# Engineering a nanobody against a Bifidobacterium nucleotidyltransferase family protein

The starting design is a 123-residue nanobody (VHH) with a long, tyrosine-rich CDR3. It has no well-defined position on its target, a nucleotidyltransferase family protein from Bifidobacterium. All structures and outcomes here are computed, not measured.

Target sequence: MKALDVISRVAMPQQIAEIARPIALQHHVNELYLFGSMARGEGHTDSDIDFIYQFDDTANPMIDEWALRDDLVSTFGREIDLVKNDTLPLNCRTDWLKCSV

Starting nanobody: QVQLQESGGGLVQAGDSLRLSCAASGRIFSIYEMGWFRQAPGKEREFVAASDSTTQYADSVKGRFTISRNNAKNTVYLQMNSLKPEDTAVYYCVADILFEIDGLGYYYSEYYWGQGTQVTVSS

Computed backbone of the complex, before any changes:
Amino acid sequence: MKALDVISRVAMPQQIAEIARPIALQHHVNELYLFGSMARGEGHTDSDIDFIYQFDDTANPMIDEWALRDDLVSTFGREIDLVKNDTLPLNCRTDWLKCSV
Amino acid sequence: QVQLQESGGGLVQAGDSLRLSCAASGRIFSIYEMGWFRQAPGKEREFVAASDSTTQYADSVKGRFTISRNNAKNTVYLQMNSLKPEDTAVYYCVADILFEIDGLGYYYSEYYWGQGTQVTVSS
Repeated sequence: MKALDVISRVAMPQQIAEIARPIALQHHVNELYLFGSMARGEGHTDSDIDFIYQFDDTANPMIDEWALRDDLVSTFGREIDLVKNDTLPLNCRTDWLKCSV
Repeated sequence: QVQLQESGGGLVQAGDSLRLSCAASGRIFSIYEMGWFRQAPGKEREFVAASDSTTQYADSVKGRFTISRNNAKNTVYLQMNSLKPEDTAVYYCVADILFEIDGLGYYYSEYYWGQGTQVTVSS
């Protein structure tokens, strides 16, 4: 069974974060933030899930982005938008939920 | 708003060459990377080539395929020589596109994917 069954009810941002955290660690992500409607608690069972992420320095970005996307889509069963952080200070935004360790 | 458009696919014979092109259009500040993935029927999508600060190739295509870019046209090319039936796949263009956040001096990027172009290599 996919994680979609776990979040098929009203998706809570913290539940999304707990599910996403180990996946991000698997793919050389050292920072991951949930944003958009899911971070604000406004998501539906068919809402996209929006993440902002940063790779550590061991990643191969193009390959690792594909693998990360594939795992997230498989896990949540819905469209995943991935935005890679280059210079944005992620920890200064209060409307984003930190998911990574 | 950003679109990637592939072209150059088709049906060829084993040993032939093809050149794929992919142009990015829309509101774009800059493009970090462009590259190619492919997906054969019944198989997982796989990496083919990337044109970033270091050019990279999948082992299965190294020596036969060459990636290049025209940065002025936001276009990436894949020259495919000595084609084999095993190269039959839908080829997808991918780009890591940089956006500026208005008025803040910060940037982020996002990967965009094309719709794909079919390459069929008959024996």

Residues are numbered sequentially along each chain, not by an antibody scheme. Substitutions are always in the nanobody, and each design is compared with the parent sequence, the best one so far.

## 1. Y106L+Y107L

With Y106L+Y107L, the nanobody is less likely to bind, by the model. Two CDR3 tyrosines lose their rings and hydroxyls, but neither sequence docks convincingly, so contacts offer no explanation.

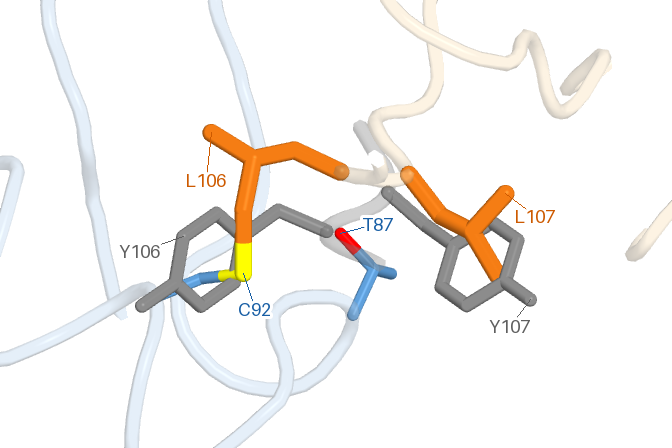
Y106L+Y107L near target Thr87 and Cys92, with the old binder overlaid on the new pose; old side chains are gray, new ones orange and target residues blue. In every panel, a dashed line is a polar contact in that particular model; the text counts only contacts that most of the models share.

## 2. E33Y+Y108R+E110Y+Y111L

The modelled interface deteriorates with E33Y+Y108R+E110Y+Y111L. These substitutions remove two acids and add a base across CDR1 and CDR3. The pose stays uncertain, and none can be singled out.

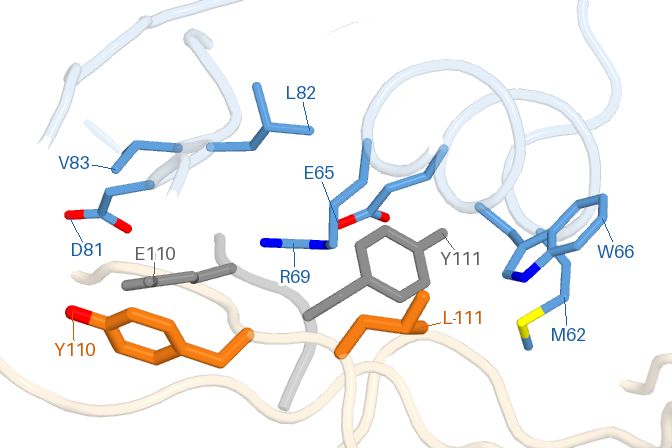
E110Y and Y111L with target residues including Met62, Glu65, Asp81 and Val83.

## 3. S109E

S109E makes binding less likely in the model. A small CDR3 side chain becomes longer and negatively charged, with no reliable pose to show why that hurts.

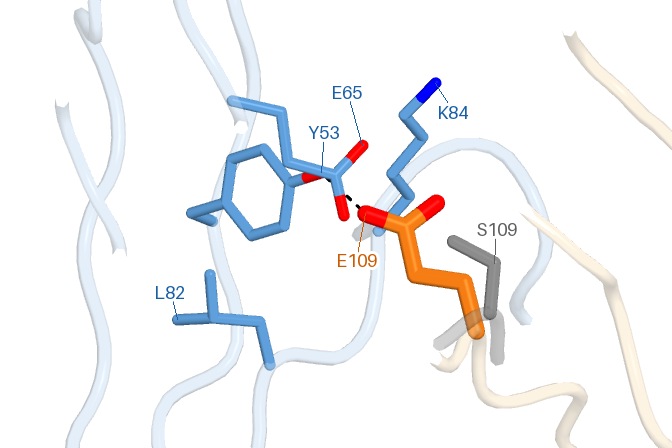
S109E near target Tyr53, Glu65, Leu82 and Lys84, with the old binder overlaid on the new pose.

## 4. Y108S

Under Y108S, the modelled interface deteriorates. The lost CDR3 ring may be useful packing surface, though the placement is too uncertain to tell. The starting design remains the parent sequence.

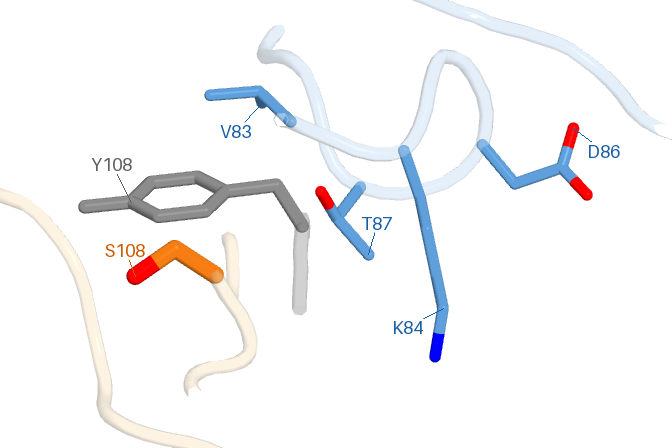
Y108S near target Val83, Lys84, Asp86 and Thr87.

## 5. F99Q

F99Q is more likely to bind, by the model, and becomes the parent sequence. The nanobody now has a defined pose, yet its Gln99 makes no consistent target contact. The effect is presumably indirect: replacing a hydrophobic ring with a polar amide may change how CDR3 arranges itself.

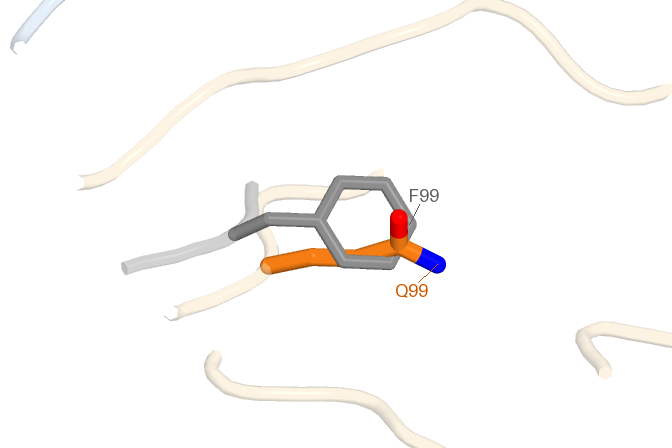
F99Q, with no target residue close enough to draw.

## 6. E33Q+S109G

With E33Q+S109G, the modelled interface deteriorates sharply, and the defined pose is lost. In the parent sequence, CDR1 Glu33 rests against target Met62, while CDR3 Ser109 forms a backbone-to-backbone hydrogen bond with target Lys84. Glycine can still form that bond, but its flexibility may loosen the segment. Neutralizing Glu33 could equally be responsible.

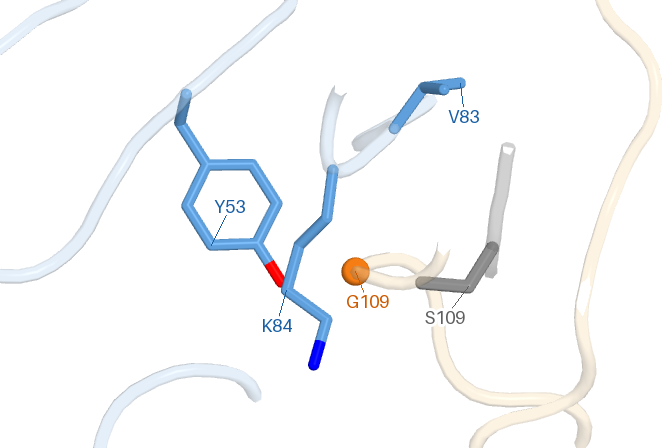
S109G near target Tyr53, Val83 and Lys84, with the variant overlaid on the earlier pose.

## 7. E33G+G35V+G105T+Y107S

The model finds E33G+G35V+G105T+Y107S far less likely to bind, and cannot place it reliably. In CDR1, Glu33 gives up the side chain that lies against target Met62, and valine may crowd the spot where Gly35 grazes that same methionine. In CDR3, Gly105 has no regular contact to lose, and Tyr107 only brushes target Asp86 and Thr87. CDR1 is therefore the more plausible cause, though this is not isolated.

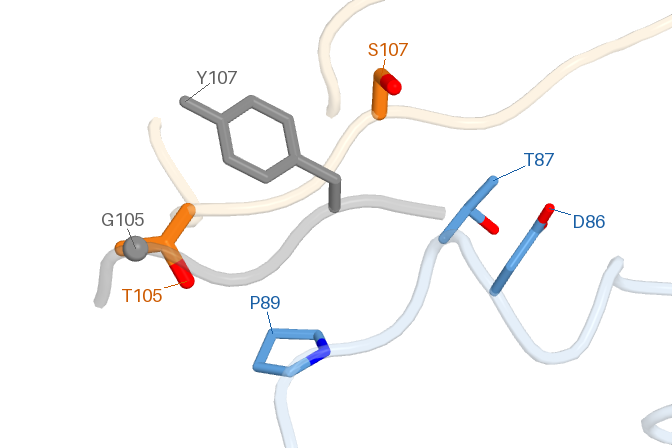
G105T and Y107S near target Asp86, Thr87 and Pro89.

## 8. Q56N+L104T+Y106R+Y107F

Q56N+L104T+Y106R+Y107F leaves the modelled interface about as good as before, and is not carried forward. Shortening CDR2 Gln56 drops its hydrogen bond to target Asn60, while position 104 stays out of contact.

Nanobody Tyr106 lies against target Thr87, Leu88 and Pro89. Arginine keeps only the Leu88 contact and brings its positive charge near target Arg93. Meanwhile, nanobody Phe107 gains packing and a backbone hydrogen bond with target Thr87. The gains and losses may cancel.

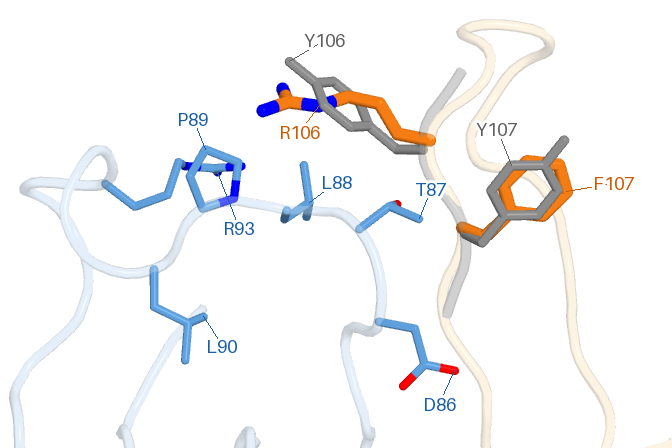
Y106R and Y107F beside target Asp86 through Leu90, and Arg93.

## 9. E33I+L98F+Y107D+Y111I

E33I+L98F+Y107D+Y111I is much less likely to bind, by the model, and has no dependable pose. Nanobody Glu33 and Tyr111 both contact target Met62, and the tyrosine also meets target Glu65. Branched isoleucines may fit these surfaces poorly. Position 107 also becomes acidic near target Asp86, another possible cost, whereas CDR3 Leu98 has no consistent contact to lose.

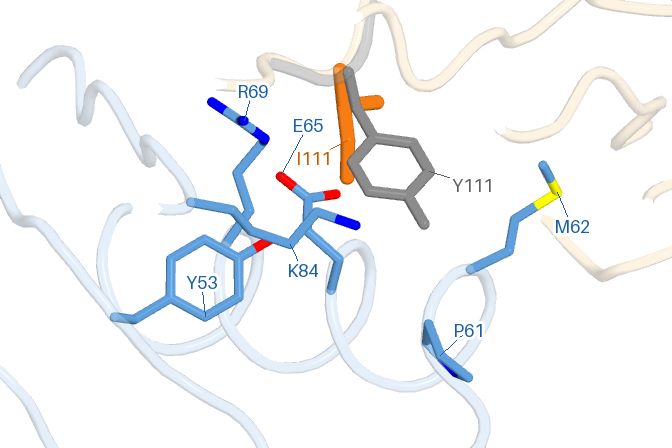
Y111I near target Met62, Glu65 and Lys84, with the variant overlaid on the earlier pose.

## 10. Y106V+E110V

A large deterioration of the modelled interface follows Y106V+E110V, leaving the pose undefined. Valine is probably too short to cover target Thr87, Leu88 and Pro89 as Tyr106 does. CDR3 Glu110 lies against target Val83, with its charge unfavorably close to target Asp81. Any benefit from removing that repulsion does not rescue the pair.

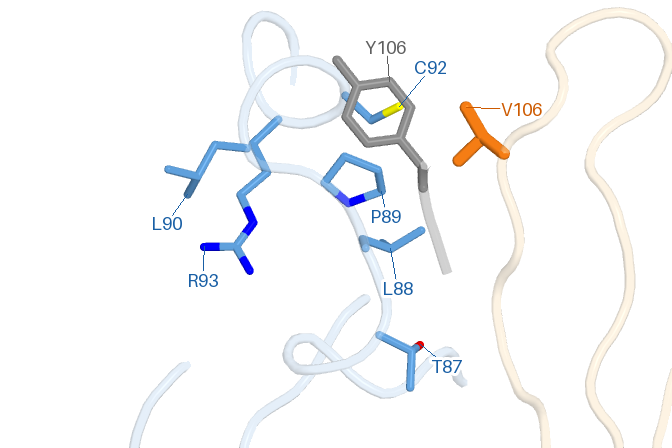
Y106V near target Thr87, Leu88, Pro89 and Arg93.

## 11. Y108Q+Y111M

For Y108Q+Y111M, binding is far less likely in the model, and docking again becomes uncertain. Nanobody Tyr108 covers target Val83, and Tyr111 covers target Met62 and Glu65. Flexible side chains probably replace these broad, rigid rings poorly, although either substitution could account for the loss.

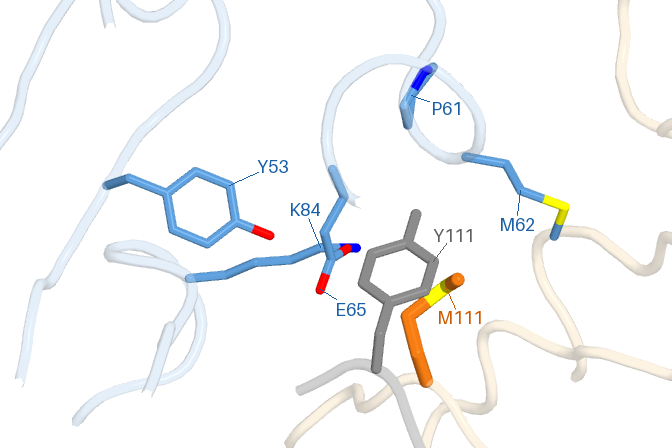
Y111M near target Tyr53, Pro61, Met62, Glu65 and Lys84.

## 12. Y107M+E110R

The modelled interface improves with Y107M+E110R, which joins F99Q in the parent sequence. Where Glu110 faces target Asp81 with a like charge, Arg110 forms a salt bridge. Nanobody Met107 replaces the tyrosine's glancing contacts with a backbone hydrogen bond to target Thr87, and nanobody Leu98 now reaches target Asp86. Turning repulsion into attraction is an appealing explanation, but the two substitutions are not tested separately.

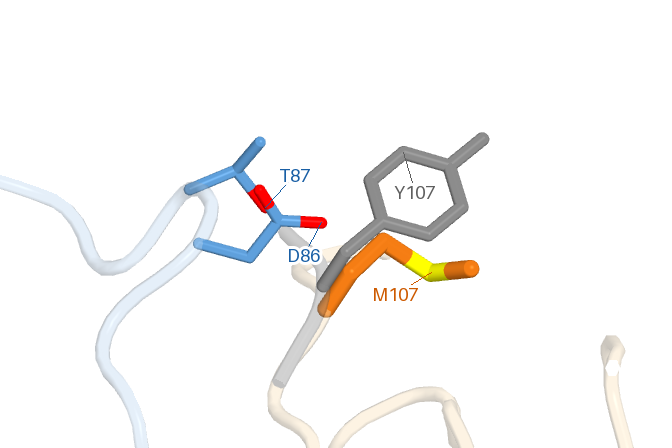
Y107M beside target Asp86 and Thr87.

## 13. D52G

By the model, D52G is about as likely to bind as the parent sequence, which stays unchanged. Neither aspartate nor glycine at this CDR2 position contacts the target consistently, so the side chain seems dispensable.

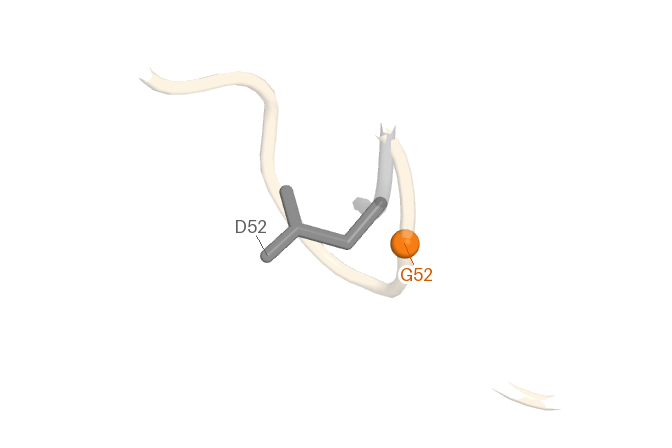
D52G, with no target residue close enough to draw.

## 14. A50I

A50I makes the modelled interface deteriorate severely. CDR2 Ala50 sits directly against target Met62, and with isoleucine the nanobody loses its defined pose. This single substitution suggests that the space around the methionine cannot accommodate a bulky, branched side chain here, even a hydrophobic one.

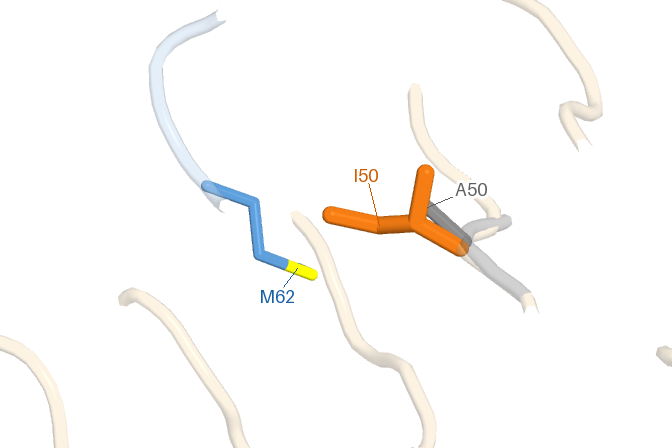
A50I beside target Met62, with the variant overlaid on the earlier pose.

## 15. D52G+Q56N+I101F+M107S

With D52G+Q56N+I101F+M107S, the nanobody is more likely to bind, by the model, and all four substitutions are carried forward. The contacts do not explain the gain. Nanobody positions 52 and 101 remain out of regular contact, Asn56 only grazes target Asn60 where glutamine makes a hydrogen bond, and Leu98 loses its contact with target Asp86.

Nanobody Ser107 keeps the backbone hydrogen bond to target Thr87, so that bond needs no large side chain. D52G alone is neutral, which points to the other substitutions or their combination, perhaps acting through loop shape.

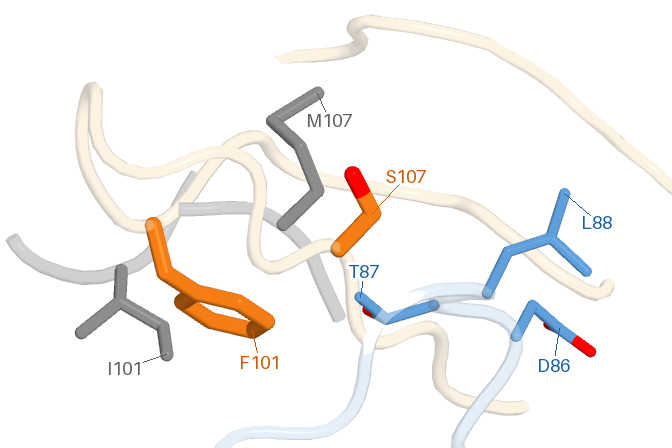
I101F and M107S near target Asp86, Thr87 and Leu88.

## 16. N56S

The modelled interface is essentially unchanged by N56S, so it is not kept. Both small polar side chains make only marginal contact with target Asn60, suggesting that this CDR2 position contributes little.

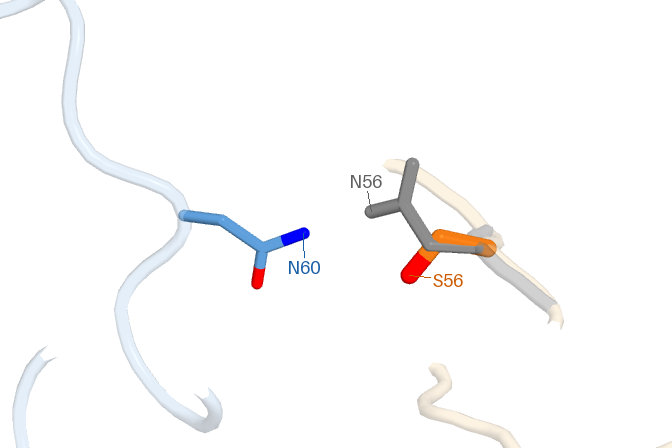
N56S beside target Asn60.

## What the target wants

The best overall is design 15, carrying D52G+Q56N+F99Q+I101F+Y107S+E110R relative to the start. By the model it is far more likely to bind than the starting design, and its interface is predicted with confidence.

Final nanobody: QVQLQESGGGLVQAGDSLRLSCAASGRIFSIYEMGWFRQAPGKEREFVAASGSTTNYADSVKGRFTISRNNAKNTVYLQMNSLKPEDTAVYYCVADILQEFDGLGYSYSRYYWGQGTQVTVSS

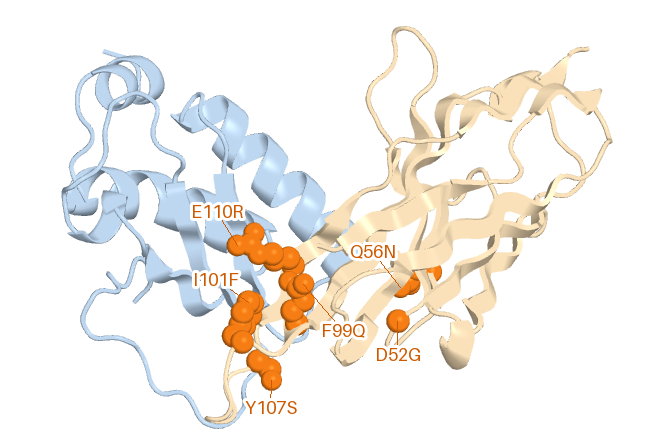
The final complex, with the target pale blue, the nanobody pale orange and side chains that differ from the start as orange spheres.

The predictions favor a close fit around the target's helical Met62. Nanobody Glu33, Phe37, Ala50, Val94 and Tyr111 surround it, with Glu33 and Tyr111 also hydrogen bonding to its backbone. The framework extends this patch: Phe47 meets target Ile63, while Phe37, Arg45 and Trp113 meet target Trp66.

Along the target's strand and adjoining loop, they favor backbone pairing supported by complementary charges. Nanobody Ser109 pairs with target Lys84, and Ser107 hydrogen bonds to target Thr87. Nanobody Arg110 forms a salt bridge with target Asp81, as nanobody Asp96 does with target Lys84. The nanobody's Tyr108 ring covers target Val83, Asn85 and Trp96, and its Tyr32 meets target Asp86.

The predictions argue against bulk at nanobody position 50, glutamate at 109 and serine at 108. Less directly, since the evidence comes from combined substitutions, they discourage an acid facing target Asp81 and the replacement of nanobody Glu33 or Tyr111. Nanobody positions 52, 56 and 107 allow more variety, and glutamine is favored over phenylalanine at 99 even without a steady contact.